Researcher: The target is a putative nucleotidyltransferase from Bacillaceae: MSEDTVIQQIISLLESCQGVNEAYLFGSRSNGTAGEHSDYDIAIKTNGISDKEFNLLAVQVQEDINTLHKIDFIHLNTLNNPVLLGNIINKGTLLYKKFA

The starting binder is this nanobody: DVQLVESGGGLVQAGGSLRLSCAASGFSFDILAMYWGRQAPGKGREWVSGINWGSGSIAYASSVKGRFTISRDNAKNTLYLQMNNLKPEDTALYYCARLEGGGTLYDYWGQGTQVTVSS

Computed backbone of the complex, before any changes:
Amino acid sequence: MSEDTVIQQIISLLESCQGVNEAYLFGSRSNGTAGEHSDYDIAIKTNGISDKEFNLLAVQVQEDINTLHKIDFIHLNTLNNPVLLGNIINKGTLLYKKFA
Amino acid sequence: DVQLVESGGGLVQAGGSLRLSCAASGFSFDILAMYWGRQAPGKGREWVSGINWGSGSIAYASSVKGRFTISRDNAKNTLYLQMNNLKPEDTALYYCARLEGGGTLYDYWGQGTQVTVSS
Repeated sequence: MSEDTVIQQIISLLESCQGVNEAYLFGSRSNGTAGEHSDYDIAIKTNGISDKEFNLLAVQVQEDINTLHKIDFIHLNTLNNPVLLGNIINKGTLLYKKFA
Repeated sequence: DVQLVESGGGLVQAGGSLRLSCAASGFSFDILAMYWGRQAPGKGREWVSGINWGSGSIAYASSVKGRFTISRDNAKNTLYLQMNNLKPEDTALYYCARLEGGGTLYDYWGQGTQVTVSS
């Protein structure tokens, strides 16, 4: 499955999720250094979703996408790493944003 | 001061094409992610396409994938949106935006350029 196809499946799934406000692609696939076998690093900002609920969402998204690649999900709402947060928001790729 | 100035909008018949430009100033454009959004009359804002700082990663909303192409020229501090095979439902005010750094909820965005697609 091509990288574009995996990303578009993620976008389509997130467009249907309640409580997902923003999603970012970061890491090697965002900065152009990814190899064919690199993981997908996805950060998600939510509203009204606990870490436990987020983990269930992450499992469901991984199961619904037809890929052999691992998708690593980070819950932005609870991320305690300012350097990583800055890299995600400023240098990542916005994949989805819900406007109120 | 941060400025984002969109241009290139206009009236076009369905099936036509337009290229939007967004001139950026007052910030380090070449190290920040950017996106295009739009707002149709009487509707909320809709995300259209995003691009990272180096053009290495690009994403599109499902409604425009395959018809629109985002690009950027960091030497000219300019963001572009090539829109092909335009449809009446693409009629909207199109704006470019910079994501706010440092984890705030505010995006910075321009005033927009109007795109009107007639049948």

Where does it sit?

Modeller: It covers the target's strand from T93 to K97 and nearby helices. Binder W47 lies across target L94 to K97, binder Y35 meets target L94 and F99, and the three CDR loops add contacts around them. Numbering is sequential along each chain, not an antibody scheme. Every structure and outcome here reflects a prediction of the interface rather than a lab measurement.

Researcher: What does G50A in CDR2 do?

Modeller: Predicted binding is about the same, so the parent sequence, our running best, stays. Alanine rests against target L94, which glycine only grazes, but binder L32 and A33 lose their contacts with target N90, perhaps offsetting that gain.

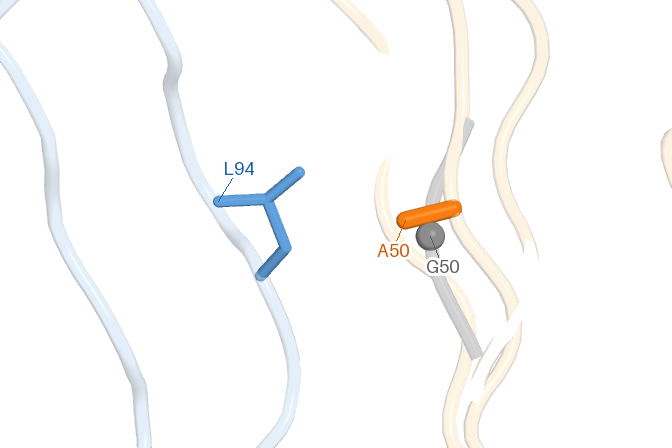
G50A beside target L94, with the old side chain gray, the new one orange and target residues blue. The close-ups each come from a single predicted structure, whose polar contacts are dashed; the text goes by what most predictions agree on, which may be fewer bonds.

Researcher: And S57E in CDR2 with D107K in CDR3?

Modeller: That variant is a poorer predicted binder, with no reliable placement. Serine's hydrogen bond to target T93 and aspartate's salt bridge to target K97 are both at stake. Lysine may repel K97, but neither mutation is isolated.

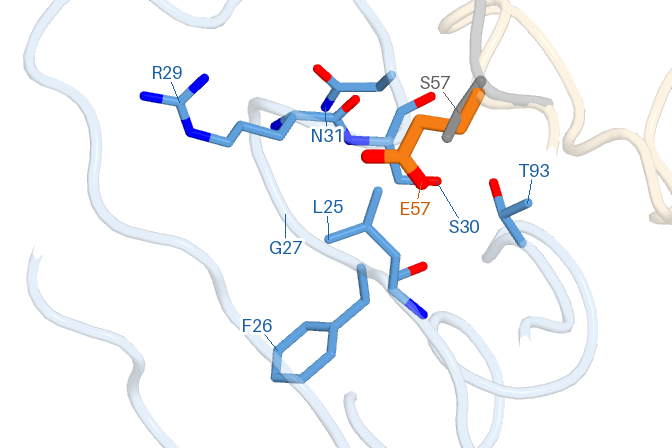
S57E laid onto the parent's pose, near target S30 and T93.

Researcher: What about G50Y?

Modeller: It is expected to hurt. Glycine lies close to target T93 and L94, and with tyrosine the pose becomes uncertain. Since alanine is tolerated, there is probably room for a methyl group but not a ring.

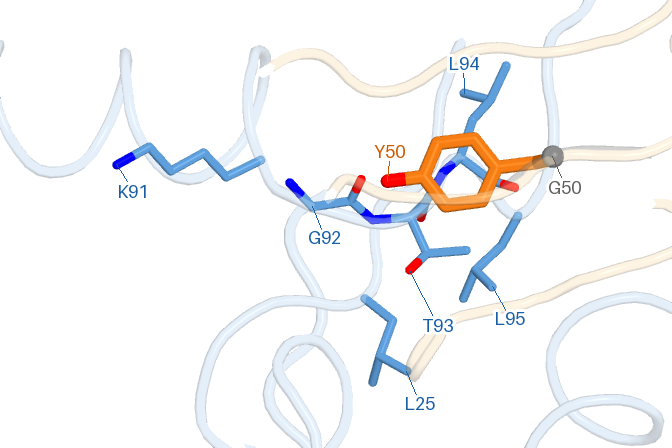
G50Y laid onto the parent's pose, near target T93 and L94.

Researcher: How about N52Q in CDR2 with D107Y?

Modeller: Predicted binding is poorer, and no dependable pose emerges. Glutamine may be too long to keep asparagine's hydrogen bond to the target S30 backbone, while tyrosine lacks the charge that pairs with target K97. Either could be responsible.

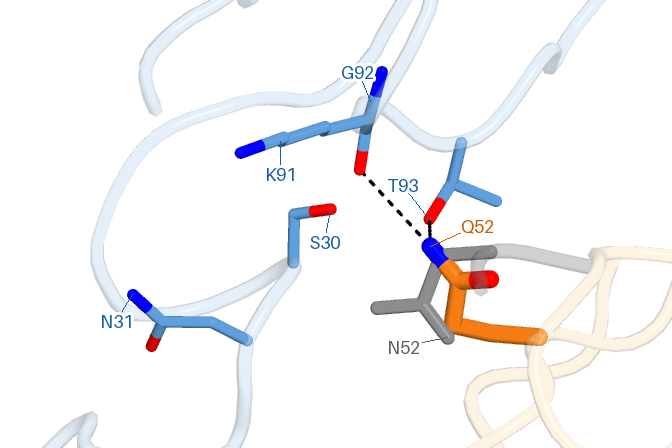
N52Q near target S30, N31 and T93.

Researcher: L99D, in CDR3?

Modeller: This is a poorer predicted binder. Leucine sits against target Y24 and I89, whereas the aspartate variant has no clear placement. Burying a charge among those hydrophobic side chains is probably costly.

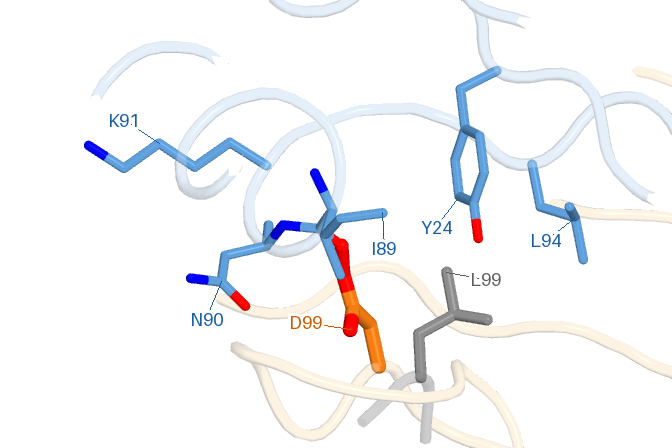
L99D near target Y24, I89 and L94.

Researcher: Take I51R in CDR2 with G103L in CDR3.

Modeller: Together they are expected to hurt, leaving the pose unresolved. Isoleucine only brushes target T93 and glycine has no steady partner, so the contacts don't explain it.

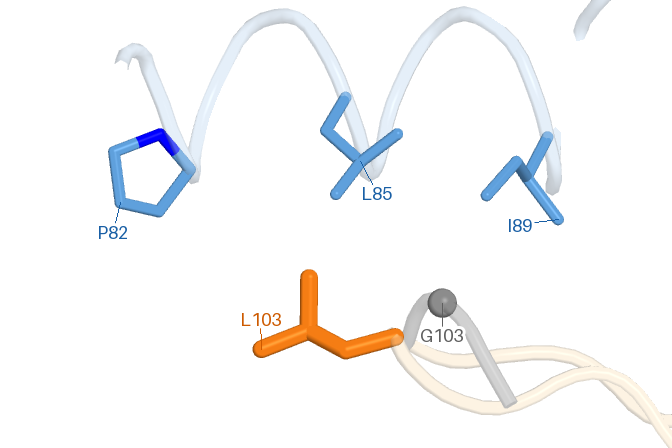
G103L near target P82, L85 and I89.

Researcher: What if W53D in CDR2 accompanies D107Y?

Modeller: The pair makes a poorer predicted binder, without a convincing pose. It removes both the tryptophan lying against target K91 and the salt bridge to target K97. Every variant changing binder D107 has a second mutation, so its importance is only suggested.

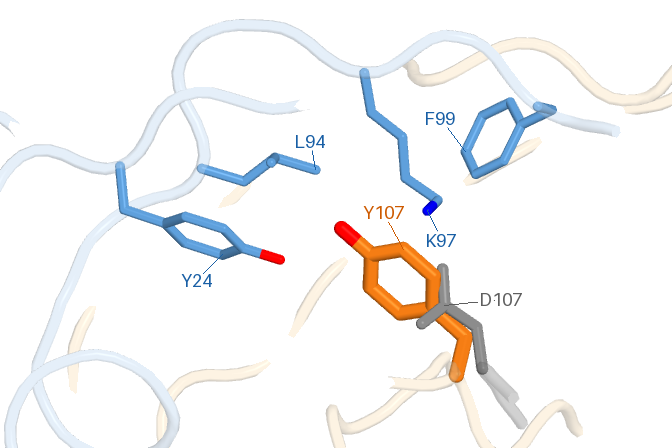
D107Y near target Y24, K97 and F99.

Researcher: G103S alone?

Modeller: It is expected to make little difference, and the parent sequence stays. Neither glycine nor serine steadily touches the target here.

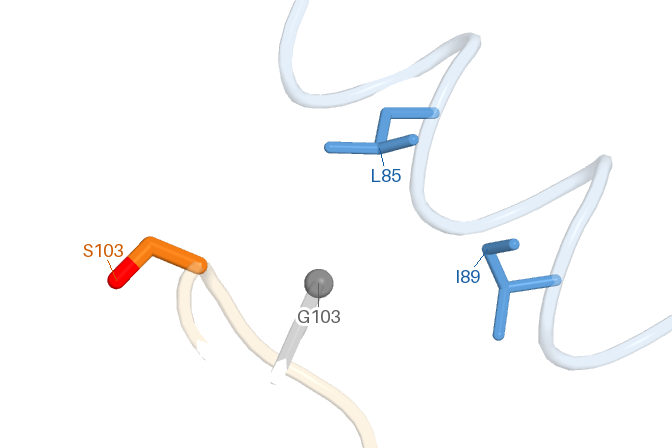
G103S near target L85 and I89.

Researcher: What does I31D do in CDR1?

Modeller: It gives a better predicted binder and becomes the parent sequence. Isoleucine hardly reaches target N90 and K91; the aspartate residue makes a backbone hydrogen bond with K91. A negative charge plausibly suits that lysine's neighbourhood, although binder L105 loses contact with target K45.

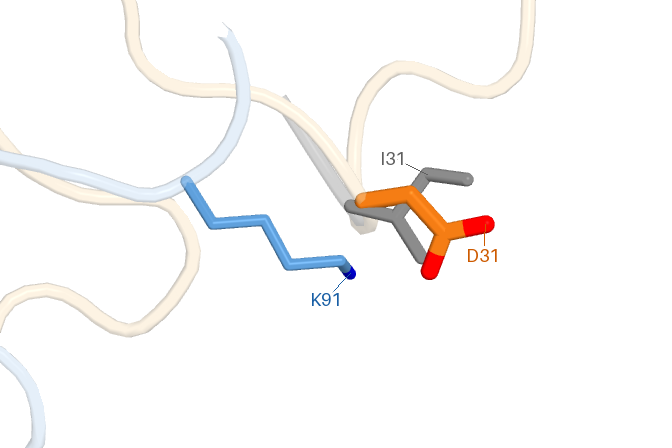
I31D beside target K91.

Researcher: And L99I with G103E, both in CDR3?

Modeller: They are expected to help, and both carry forward. In the parent sequence leucine meets only target Y24, while isoleucine also reaches target I89. Binder L105 gains contact with I89 too, and binder S55 with target M1. Glutamate has no steady partner, so fuller packing is a plausible explanation, but the credit belongs to the pair.

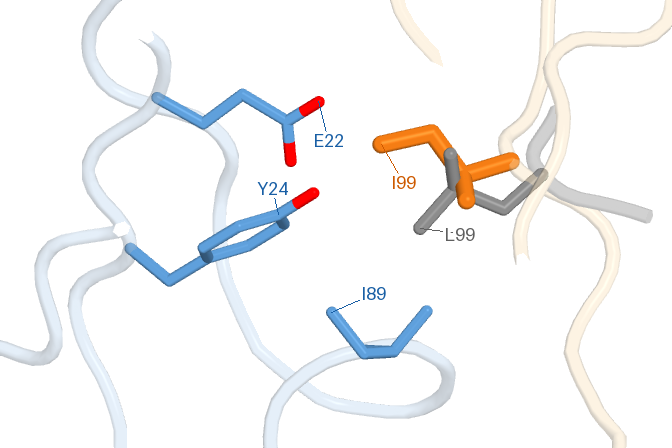
L99I near target E22, Y24 and I89.

Researcher: How does S55Y in CDR2 fare?

Modeller: It is a poorer predicted binder. Tyrosine lies against target N31 where serine touches target M1, and binder K65 loses contact with target E3. The new contact apparently does not compensate.

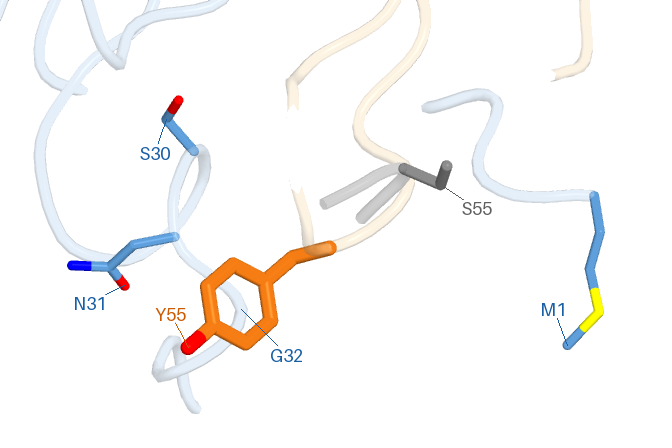
S55Y near target M1, S30 and N31.

Researcher: I58T, in the same loop?

Modeller: This mutation is expected to help and joins the parent sequence. Isoleucine leans on target M1 and S2, whereas threonine just grazes target T93. Binder S55 and K65 also release target M1 and E3, while binder N52 gains packing with T93 and K65 forms a salt bridge to target D4. The smaller, polar side chain may let its neighbours settle more favorably.

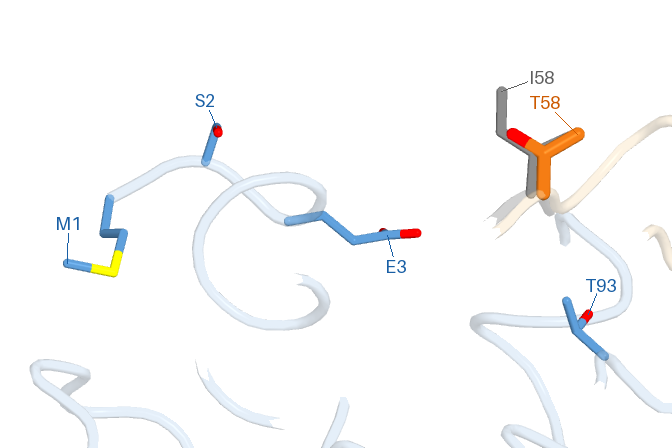
I58T near target M1, S2 and T93.

Researcher: What about I99T?

Modeller: Predicted binding is essentially unchanged, so isoleucine stays. Threonine gives up packing with target Y24 and L94, but still touches target I89 and hydrogen-bonds to its backbone. Elsewhere, binder A33 gains target K91, and binder L105 loses target K45 and I89. The exchanges seem to balance.

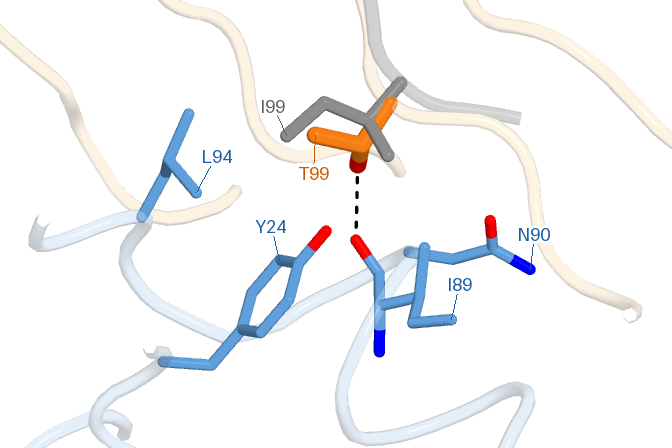
I99T near target Y24, I89 and L94.

Researcher: Y35R in CDR1 together with G101D in CDR3?

Modeller: That is a far poorer predicted binder, with no trustworthy placement. Tyrosine fits against target L94, K97 and F99, and glycine makes a backbone hydrogen bond with target N90. Arginine probably suits a hydrophobic patch beside a lysine badly, though the aspartate could also disturb CDR3.

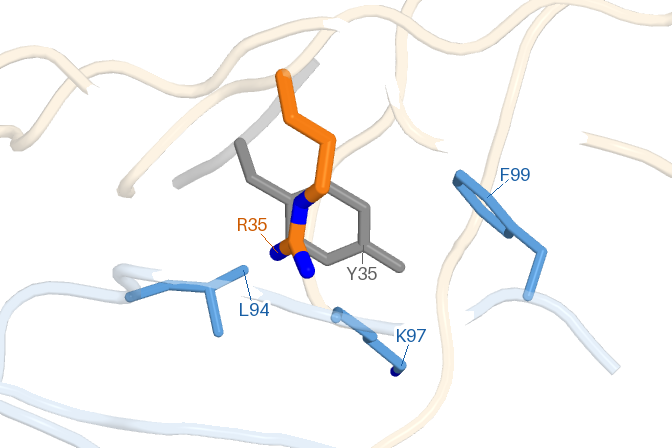
Y35R near target L94, K97 and F99.

Researcher: And W53Q with I99L?

Modeller: The predicted effect is neutral, and neither is kept. Glutamine lies against target K91 as tryptophan does, suggesting that a ring is not essential. Leucine retains target L94 but not Y24 or I89. Binder D31 loses the salt bridge it has with K91 in the parent sequence, and binder N52 loses target T93. The contacts don't explain why these losses cost so little.

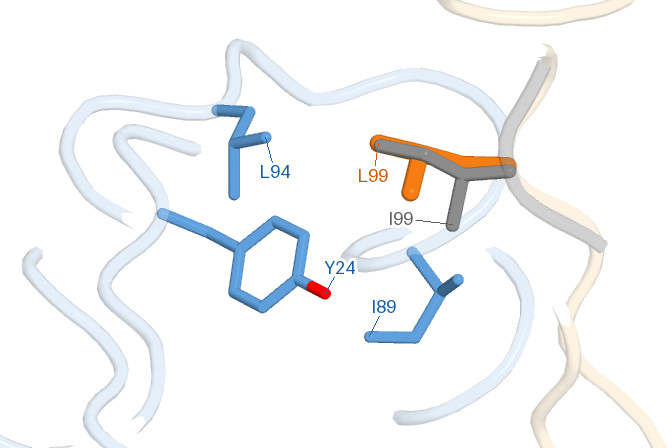
I99L near target Y24, I89 and L94.

Researcher: What does G101L do?

Modeller: It yields a better predicted binder, which becomes the parent sequence. Glycine's backbone hydrogen bond with target N90 gives way to leucine packing against target L85. Covering that hydrophobic helix residue seems to outweigh the lost bond, even as binder Y35 and L105 let go of target K97 and K45, respectively.

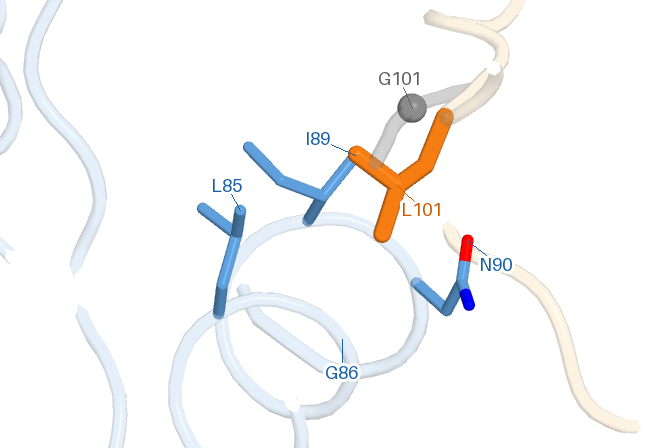
G101L near target L85, I89 and N90.

Researcher: Consider S57H with A59I, both in CDR2.

Modeller: They are expected to hurt greatly. Serine touches target S30 and hydrogen-bonds to target T93; histidine instead bonds to target E3 and touches target L25. Isoleucine adds target I7 and T93 to alanine's contact with target L95. CDR3 gains some packing too, but binder W47 loses target I11, and binder Y60 and S62 lose hydrogen bonds to target Q8 and S12. The combined bulk may push the framework away from that helix.

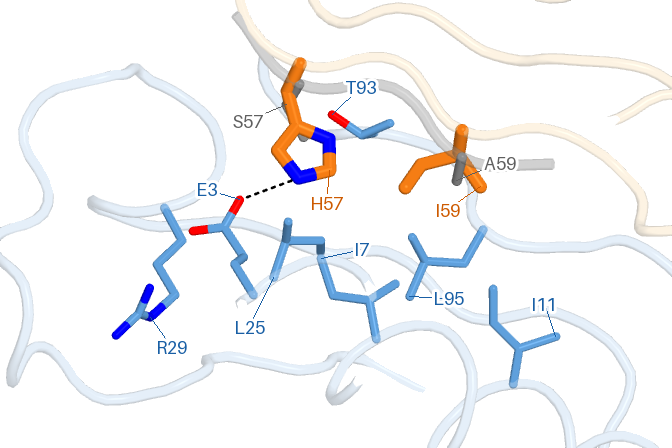
S57H and A59I near target E3, I7, L25, T93 and L95.

Researcher: And N52F?

Modeller: Predicted binding is far poorer, and the pose is uncertain. Phenylalanine's side chain cannot replace asparagine's hydrogen bond to the target S30 backbone, and its ring may crowd the site.

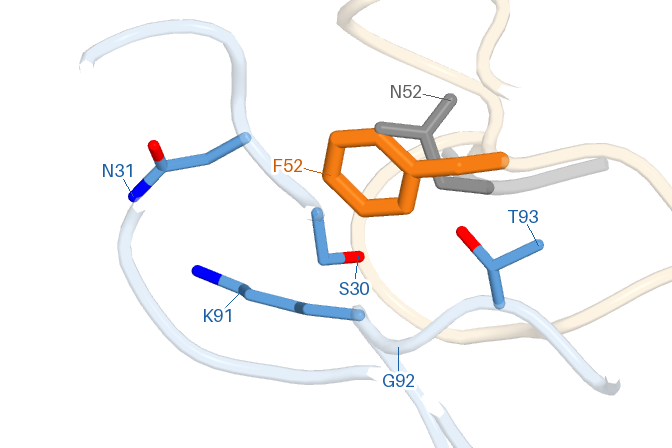
N52F near target S30, N31 and T93.

Researcher: Which variant ranks highest overall?

Modeller: The one carrying I31D, I58T, L99I, G101L and G103E. It is a far better predicted binder than the start, with a confidently modelled interface: DVQLVESGGGLVQAGGSLRLSCAASGFSFDDLAMYWGRQAPGKGREWVSGINWGSGSTAYASSVKGRFTISRDNAKNTLYLQMNNLKPEDTALYYCARIELGETLYDYWGQGTQVTVSS

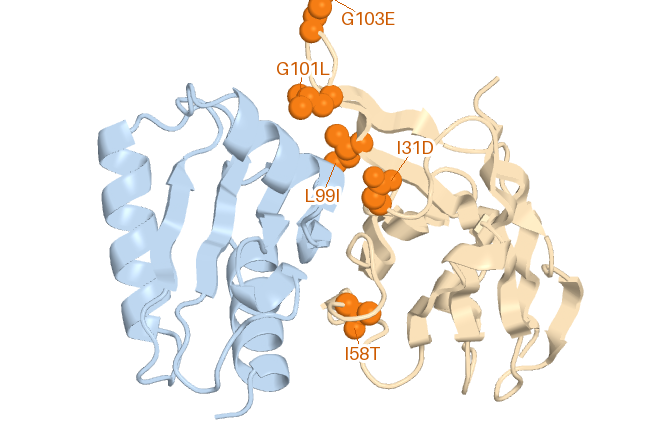
The whole final complex, with the target pale blue, the binder pale orange and side chains that differ from the start as orange spheres.

Researcher: So what does this target want from a binder?

Modeller: The predictions favor a hydrophobic centre with polar edges. Aromatic binder Y35 and W47 cover the target strand around L94, while binder I99 and L101 extend the packing to target Y24, I89 and L85. Position 99 accepts isoleucine, leucine or threonine.

At the edges, they favor acidic binder residues at 31 and 107, facing target K91 and K97, and compact polar ones at 52, 57 and 58, near target S30 and T93. Framework residues Y60, S62 and K65 hold the target's first helix through hydrogen bonds and a salt bridge.

They disfavor aromatic rings at binder 50 and 52, tyrosine at 55 and aspartate at 99. On the weaker evidence of paired mutations, they also argue against enlarging 57 and 59, adding charges at 35 and 101, or giving up the acid at 107.